Q: How can an antibody grip a surface that mixes an exposed strand edge, a hydrophobic patch and charges of both signs? The target is a putative quinol monooxygenase from Streptomyces, and the binder is an Fv, numbered sequentially along each chain.

Target: MTGGFALIARFELRDEAAADAFDALVDQMLADIKIHEPAALAYIVHTIPDEPMSRVFYELYEDQAAFDRHQEQRHAQCFLTEAEQHISALRVTFLHPDAGKCPTGI

Starting design: VH: QVQLVESGPEMRKPGESLKISCKTSGYSDTIPDLAWVRQLPGKGLQWMGIIYPDDSDIRYHPSVQGHVTMSTDSSLTTAYLQWSSLKASDTGIYYCARVWIFDDPAFIFASWGQGTLVTVSS VL: DIQLTQSPDSLAVSLGERATINCKSSQSFSPSDYAKNISAWYQHKSGQPPKLLFFWTSIYASGVSDRFSGSGSGTDFTLTIDNLQAEDVALYYCQHSYEGIANFGQGTKLEIK

In silico complex, binder last:
Amino acid sequence: MTGGFALIARFELRDEAAADAFDALVDQMLADIKIHEPAALAYIVHTIPDEPMSRVFYELYEDQAAFDRHQEQRHAQCFLTEAEQHISALRVTFLHPDAGKCPTGI
Amino acid sequence: QVQLVESGPEMRKPGESLKISCKTSGYSDTIPDLAWVRQLPGKGLQWMGIIYPDDSDIRYHPSVQGHVTMSTDSSLTTAYLQWSSLKASDTGIYYCARVWIFDDPAFIFASWGQGTLVTVSS
Amino acid sequence: DIQLTQSPDSLAVSLGERATINCKSSQSFSPSDYAKNISAWYQHKSGQPPKLLFFWTSIYASGVSDRFSGSGSGTDFTLTIDNLQAEDVALYYCQHSYEGIANFGQGTKLEIK
Repeated sequence: MTGGFALIARFELRDEAAADAFDALVDQMLADIKIHEPAALAYIVHTIPDEPMSRVFYELYEDQAAFDRHQEQRHAQCFLTEAEQHISALRVTFLHPDAGKCPTGI
Repeated sequence: QVQLVESGPEMRKPGESLKISCKTSGYSDTIPDLAWVRQLPGKGLQWMGIIYPDDSDIRYHPSVQGHVTMSTDSSLTTAYLQWSSLKASDTGIYYCARVWIFDDPAFIFASWGQGTLVTVSS
Repeated sequence: DIQLTQSPDSLAVSLGERATINCKSSQSFSPSDYAKNISAWYQHKSGQPPKLLFFWTSIYASGVSDRFSGSGSGTDFTLTIDNLQAEDVALYYCQHSYEGIANFGQGTKLEIK
């Protein structure tokens, strides 16, 4: 796969209550992404075995313009603004897709 | 609720040593990525450096390289900024700040300690 | 080194009006270098630590009034404060980080006219 725009975001959550609140915010944002953002080809939230306070987001967009539009959406902005109080750390790595296999129907 | 609590104000004379601290709380049992930022009299904010505790890596702004030492104590969840020999020009307010990292050279200062006033005068 | 120049250096605005502060980088970056276009704005009130207003250019930090807005890309970033309140009196700093060096603008002093 070439020409896409991708990133990994790793969140560390303050405690179990913060993790629960964060996950509820994610559910709301994902619902809006599924309805409004067909150019978001993958938006996958992962837990890490044995790290209950960690979440890893893998995001894949058709191109950088699609990511820019995502960042401007109210659901994306509300998520990040409201999530800030629940996270203790954030690291984002931007990716250039090079090669791979994607599920059909992205 | 991640909190950064800095040590209290300090008065020193030129040539004296000083170590100030930034205790972190509300972040798991580890020290987060932290930066030191200062404001000298009549000046704006100046980044001094960043500590990456997980990697034991420390990067200094060139203007303070060799003049200050940054360190951490993971058992106390505390970061430190230290001078072996203070100058009068070190007078200012020193903030620690929690850092969010993008592509591992770009950072955002997410939250800040209350600041430590350091006064260096004869 | 990248230099950030804010304009104006000081600004007096009447209560209830709009304040606009601009920040300009000495160097532009390709839009494809997304991380190099990440910026932030900070409010620094006397006797308090700086407070993050926006990150990722325009995403609000927790607890920031919706009267504040951030915008811009490339070399130009703007902070706008609508319906100015007395509590908004502060120094405002833009910030950009590149290749492990954080740079702040010189600051803009906002006062009530």

A: It has to replace the water on polar groups with hydrogen bonds while covering the hydrophobic ones. At the start, heavy-chain CDR-H3 pairs its backbone with target L90 and V92, and light-chain residues cover target F5, F67, L80 and F94. All structures here are modeled, so every effect on binding is a prediction, not a measurement. Each candidate is compared with the incumbent, the best design so far.

Q: Light-chain S58, in CDR-L2, grazes target Q77. Is S58->R enhancing, neutral or detrimental for affinity?

A: Neutral, by prediction. Arginine reaches target E72 as well as Q77 but only brushes them, so its charge apparently finds no firm partner.

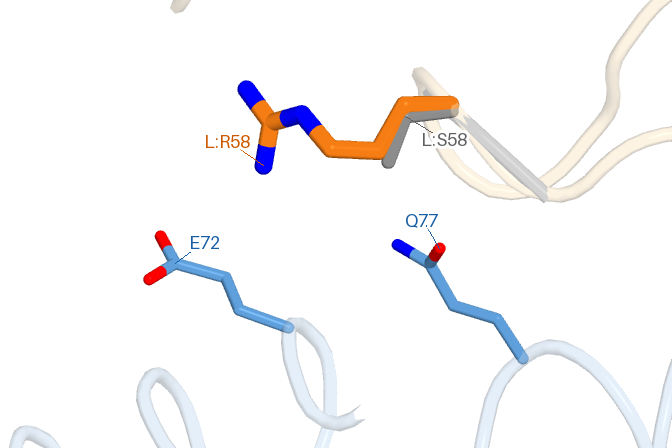
Light-chain S58->R near target E72 and Q77, with the old side chain gray, the new one orange and target residues blue. Throughout, dashed lines are the polar contacts of just the one model drawn; the discussion ignores those that don't recur across predictions.

Q: Heavy-chain S56, in CDR-H2, has no lasting contact with the target. Does S56->G weaken binding?

A: No, modeled binding looks unaffected. Glycine also stays clear of the target, suggesting that the serine hydroxyl contributes little.

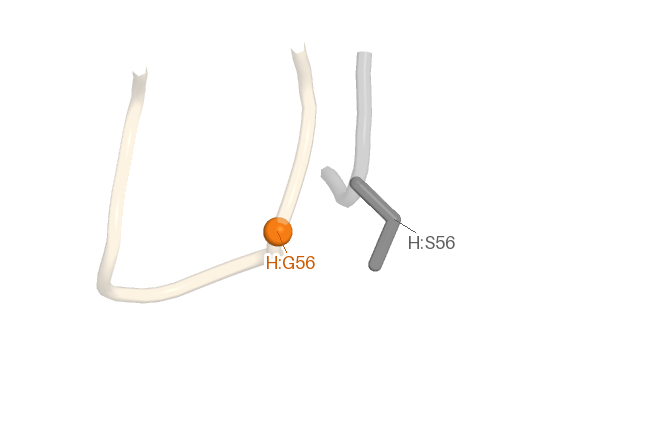
Heavy-chain S56->G, with no target residue close enough to draw.

Q: Heavy-chain I31, in CDR-H1, also lacks a regular partner. Is it true, as my colleague thinks, that I31->K binds more poorly than the incumbent?

A: No, it is predicted to bind far more strongly, and it becomes the incumbent. The lysine itself only grazes target A89, but its loop gains hydrogen bonds: the heavy-chain G26 backbone to target R14, heavy-chain S28 to the R14 backbone, and heavy-chain T30 to target E12. Meanwhile, heavy-chain W100 loses its packing against target I87 and A89, as does heavy-chain I101 against target R91. Replacing an idle hydrophobic side chain with one comfortable in water may let CDR-H1 settle against this polar surface.

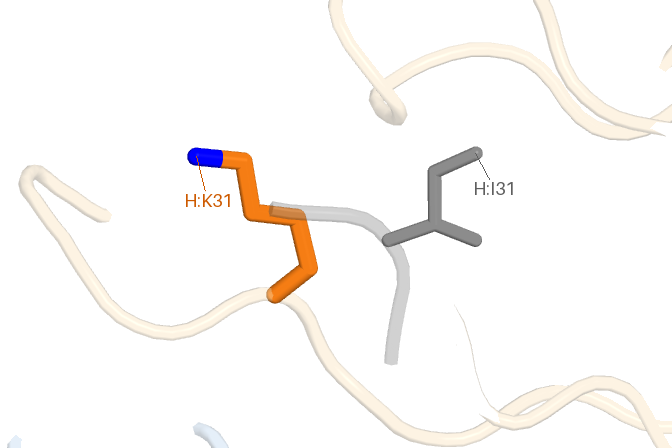
Heavy-chain I31->K, with no target residue within drawing range.

Q: Light-chain I38, in CDR-L1, rests against target F94. Explain what I38->K does to binding.

A: It leaves predicted binding unchanged. Lysine gives up F94 and merely brushes target D68. Heavy-chain F102 also loses F94, light-chain I59 moves from target L80 to Q71, and light-chain Y60 loses its bond to target T81, while heavy-chain I101 regains target R91. The contacts do not explain why these losses cost so little.

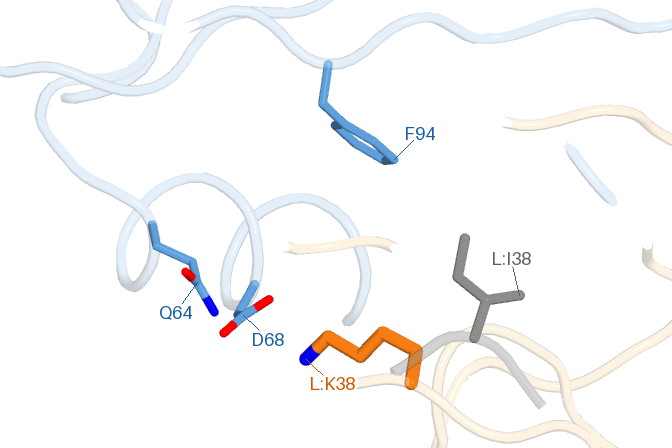
Light-chain I38->K beside target Q64, D68 and F94.

Q: Heavy-chain D29, in CDR-H1, lightly touches target R14 and M53. Would ordering D29->K give me a better binder?

A: No, an equivalent one is expected. Lysine lies against M53, plausibly through its hydrocarbon stem, while light-chain F55 loses target L80. The two changes may offset each other.

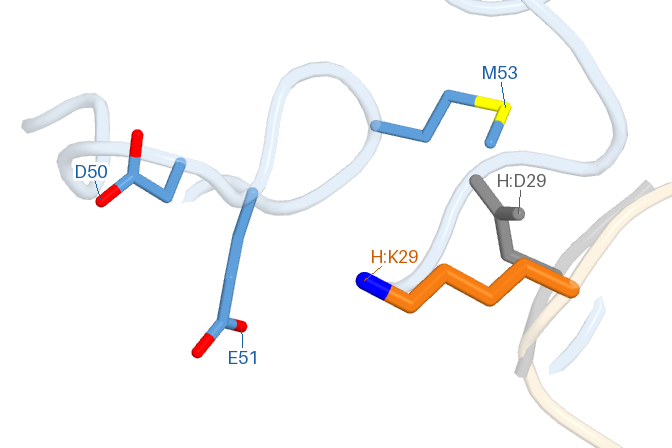
Heavy-chain D29->K near target D50, E51 and M53.

Q: Heavy-chain I101, in CDR-H3, makes backbone-to-backbone hydrogen bonds with target L90 and V92. Does I101->M weaken or strengthen the grip?

A: It weakens the predicted grip. Methionine keeps both bonds and adds packing against target R91, so the contacts alone do not account for the loss. One possibility is that isoleucine, branched at its beta carbon, favors the extended backbone needed for strand pairing, whereas flexible methionine costs more to hold in place.

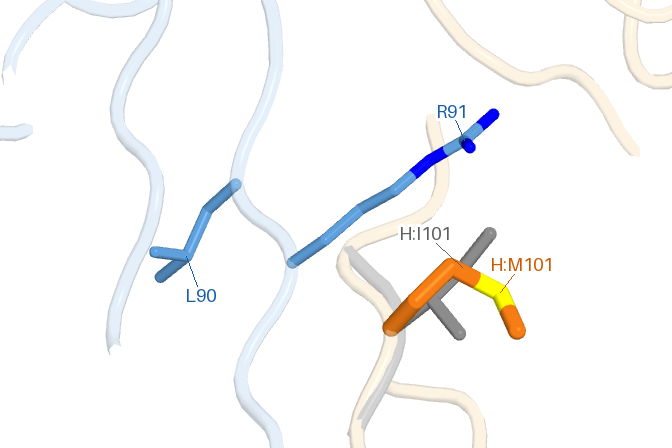
Heavy-chain I101->M beside target L90 and R91.

Q: Light-chain Y34, in CDR-L1, nestles among target F5, Q64, F67 and F94. How would you classify Y34->W: enhancing, neutral or detrimental?

A: Neutral in the models. Tryptophan leaves the three phenylalanines and keeps only a glancing contact with Q64. The larger ring may not fit the same way, yet the tyrosine's packing seems to matter less than its extent suggests.

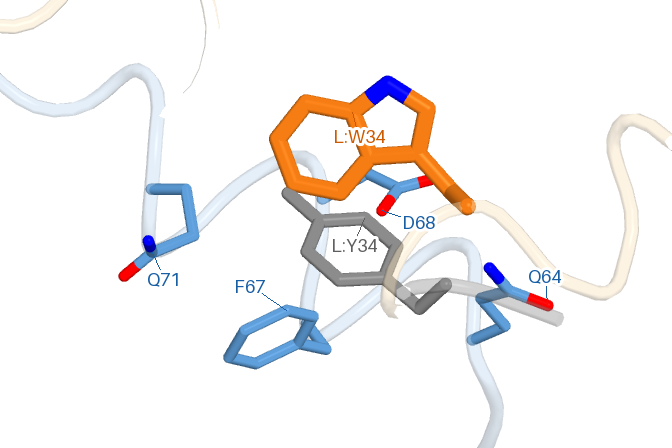
Light-chain Y34->W near target Q64, F67, D68 and Q71, with the old binder laid onto the new pose.

Q: Back at heavy-chain I101, with its backbone bonds to target L90 and V92, does I101->W weaken binding?

A: Yes, it is predicted to, and isoleucine stays. The bonds persist and tryptophan leans on target R91. Elsewhere, heavy-chain S28 gains target D15 and light-chain F55 loses target L80. Like methionine, tryptophan lacks a beta branch and reaches farther than isoleucine, so shape may count for more here than added contact.

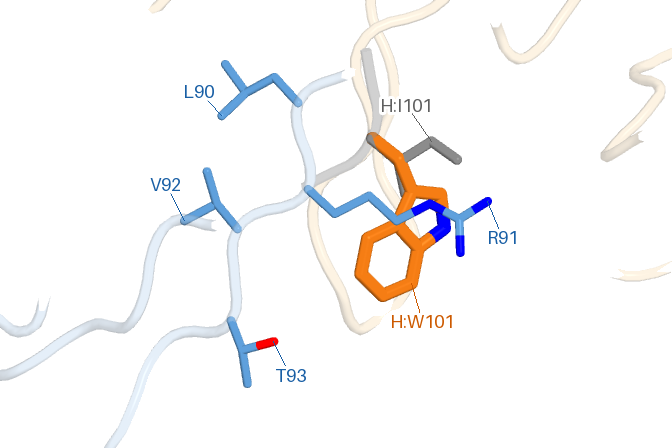
Heavy-chain I101->W along target L90, R91, V92 and T93.

Q: Light-chain S32, in CDR-L1, makes no consistent target contact. My colleague expects the S32->H candidate to bind more poorly. Is that so?

A: No, computed binding is comparable. Histidine finds no partner either, which probably explains the indifference.

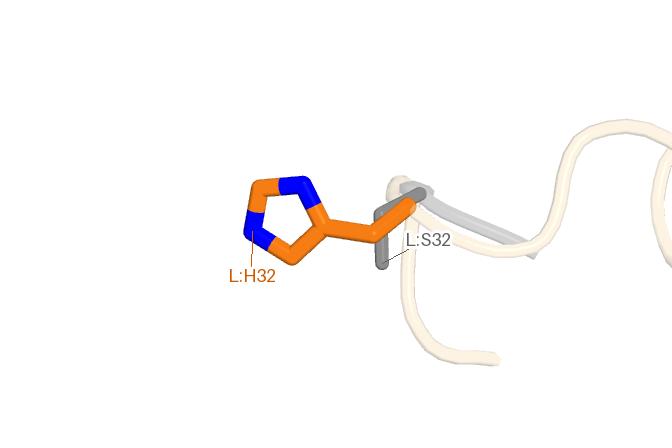
Light-chain S32->H, with no target residue near enough to show.

Q: Heavy-chain D33, in CDR-H1, forms a salt bridge with target R91. What does D33->E do to binding?

A: Predicted binding stays the same. The longer glutamate loses the bridge and just grazes target A89, and heavy-chain D55 loses its own bridge to R91. However, heavy-chain D103 now pairs with R91 and hydrogen-bonds to target T93, while heavy-chain I101 packs against R91. The arginine seems able to swap acidic partners at little cost.

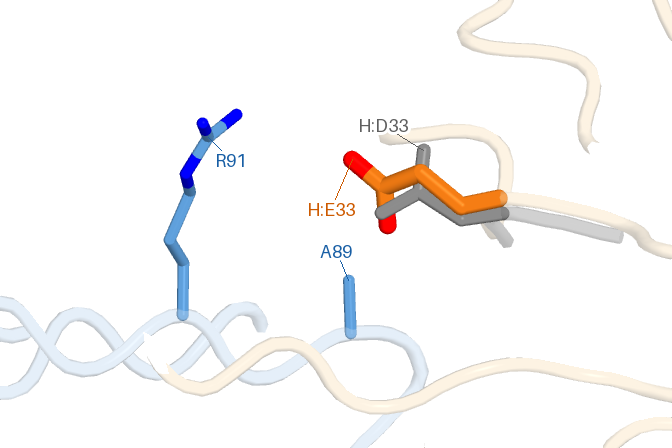
Heavy-chain D33->E near target A89 and R91.

Q: Light-chain Y34 still sits against target F5, Q64, F67 and F94. Would ordering Y34->E improve on what I have?

A: No, the prediction is an equivalent binder. Glutamate only skims Q64, and light-chain A35 loses F94. A carboxylate is a poor match for a hydrophobic patch, so this tolerance again suggests that the ring is dispensable.

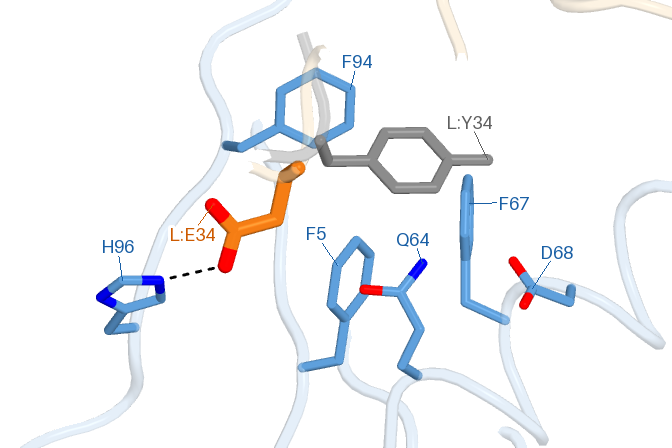
Light-chain Y34->E with target F5, Q64, F67, D68, F94 and H96.

Q: Light-chain A61, in CDR-L2, makes faint contact with target T81 and E84. Can you advise whether A61->S weakens or strengthens the grip?

A: It strengthens the modeled grip, and this candidate becomes the incumbent, carrying heavy-chain K31 with it. Serine hydrogen-bonds to E84. Light-chain S58 also gains a bond to target Q77 and heavy-chain I101 regains target R91, though heavy-chain D103 stops packing against target T93. The likely benefit is a hydroxyl that reaches a nearby carboxylate with little added bulk.

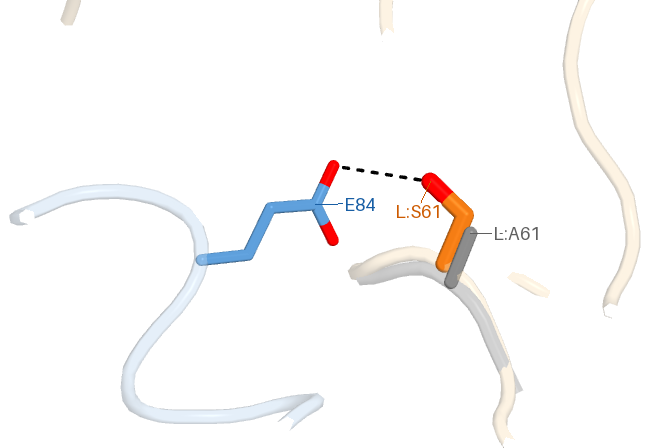
Light-chain A61->S beside target E84.

Q: In this incumbent, light-chain Y34 hydrogen-bonds to target D68 besides touching target F5, Q64, F67 and F94. Is Y34->P enhancing, neutral or detrimental?

A: Neutral, as computed. Proline retains only F5 and F94. Heavy-chain T30 trades its bond to target E12 for bonds to target S88 and the L13 backbone, and heavy-chain D103 regains target T93. With such different replacements tolerated, this light-chain position appears to need no particular chemistry.

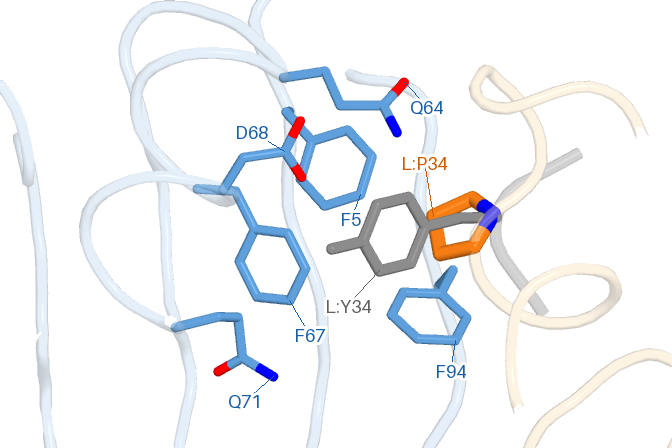
Light-chain Y34->P with target F5, Q64, F67, D68, Q71 and F94.

Q: Heavy-chain D55, in CDR-H2, has a salt bridge to target R91. Does D55->F weaken binding?

A: No, predicted binding looks unaffected. Phenylalanine packs against R91 instead. Aromatic rings can associate favorably with arginine, which may make up for the lost charge pair.

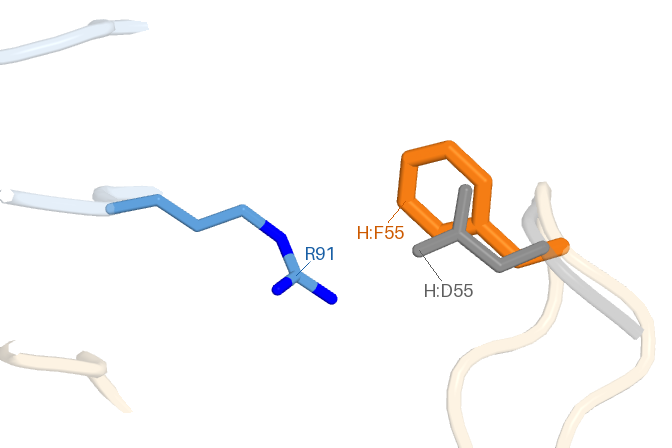
Heavy-chain D55->F beside target R91.

Q: Heavy-chain I101 now touches target R91 as well as pairing with target L90 and V92. Is my colleague correct that I101->T binds more poorly?

A: No, binding is expected to be comparable. Threonine keeps the backbone bonds but loses the R91 packing, while heavy-chain D103 regains target T93. Threonine is beta-branched like isoleucine, which supports the inference that a compact, strand-favoring shape matters more here than hydrophobicity.

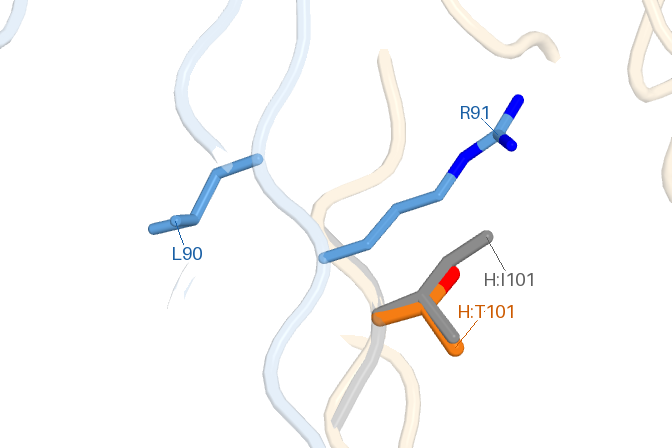
Heavy-chain I101->T beside target L90 and R91.

Q: Light-chain Y60, in CDR-L2, hydrogen-bonds through its backbone to target T81. Explain the effect of Y60->R.

A: It leaves modeled binding unchanged. The bond survives, presumably because it needs no particular side chain. Heavy-chain D103 gains target T93 and light-chain W56 gains target L80, while heavy-chain I101 loses target R91 and light-chain Y34 loses its bond to target D68.

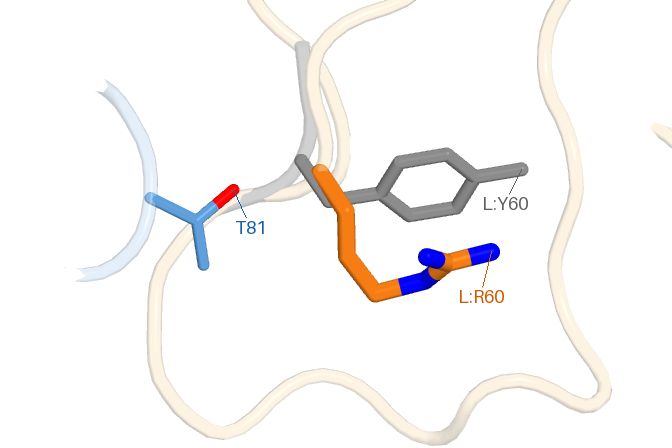
Light-chain Y60->R near target T81.

Q: Heavy-chain D29 still only brushes target R14 and M53. Would ordering D29->R get me a better binder?

A: No, an equivalent one by prediction. Arginine rests on M53, as lysine does, and heavy-chain I101 loses target R91. Reaching M53 with a long, positive side chain seems to bring no net benefit.

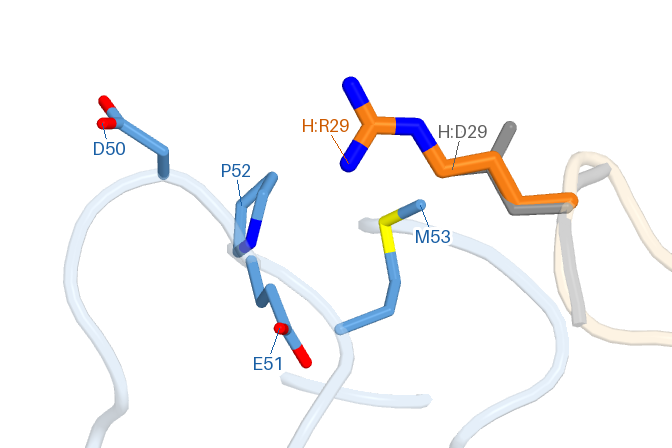
Heavy-chain D29->R near target D50, E51, P52 and M53.

Q: Which design is best overall?

A: The one carrying two mutations, heavy-chain I31->K and light-chain A61->S. It is predicted to bind far better than the start, and its interface is modeled with confidence.

Final design: VH: QVQLVESGPEMRKPGESLKISCKTSGYSDTKPDLAWVRQLPGKGLQWMGIIYPDDSDIRYHPSVQGHVTMSTDSSLTTAYLQWSSLKASDTGIYYCARVWIFDDPAFIFASWGQGTLVTVSS VL: DIQLTQSPDSLAVSLGERATINCKSSQSFSPSDYAKNISAWYQHKSGQPPKLLFFWTSIYSSGVSDRFSGSGSGTDFTLTIDNLQAEDVALYYCQHSYEGIANFGQGTKLEIK

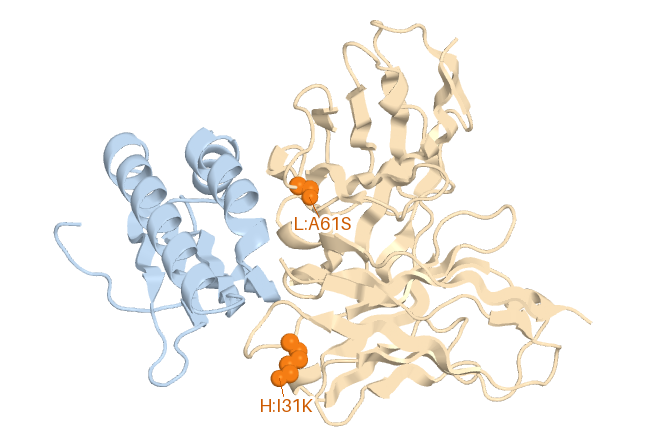
The whole final complex, with the target pale blue, the binder pale orange, and heavy-chain K31 and light-chain S61 as orange spheres.

Q: What does this target want from a binder?

A: The predictions favor backbone pairing with target L90 and V92 through heavy-chain I101 and D103, with a compact, beta-branched residue at heavy-chain position 101. Hydrophobic side chains surround that pairing: heavy-chain W100 covers target I87, A89 and L90, while heavy-chain F102 and light-chain W56 meet target F94. Those aromatic residues are never mutated, so their importance is inferred from contacts alone.

The predicted gains come at the polar margins. Lysine is favored over isoleucine at heavy-chain position 31, apparently helping its loop bond to target E12 and R14, and a small hydrogen-bond donor at light-chain position 61 suits target E84. Heavy-chain D33 and D55 pair with target R91, though other partners can substitute.

The models argue against long or bulky side chains at heavy-chain position 101, and show no reward for positive charge at heavy-chain position 29 or light-chain positions 38, 58 and 60. They also caution against judging by contact alone: well-packed light-chain Y34 is replaceable, while the largest predicted gain comes from a residue that hardly meets the target.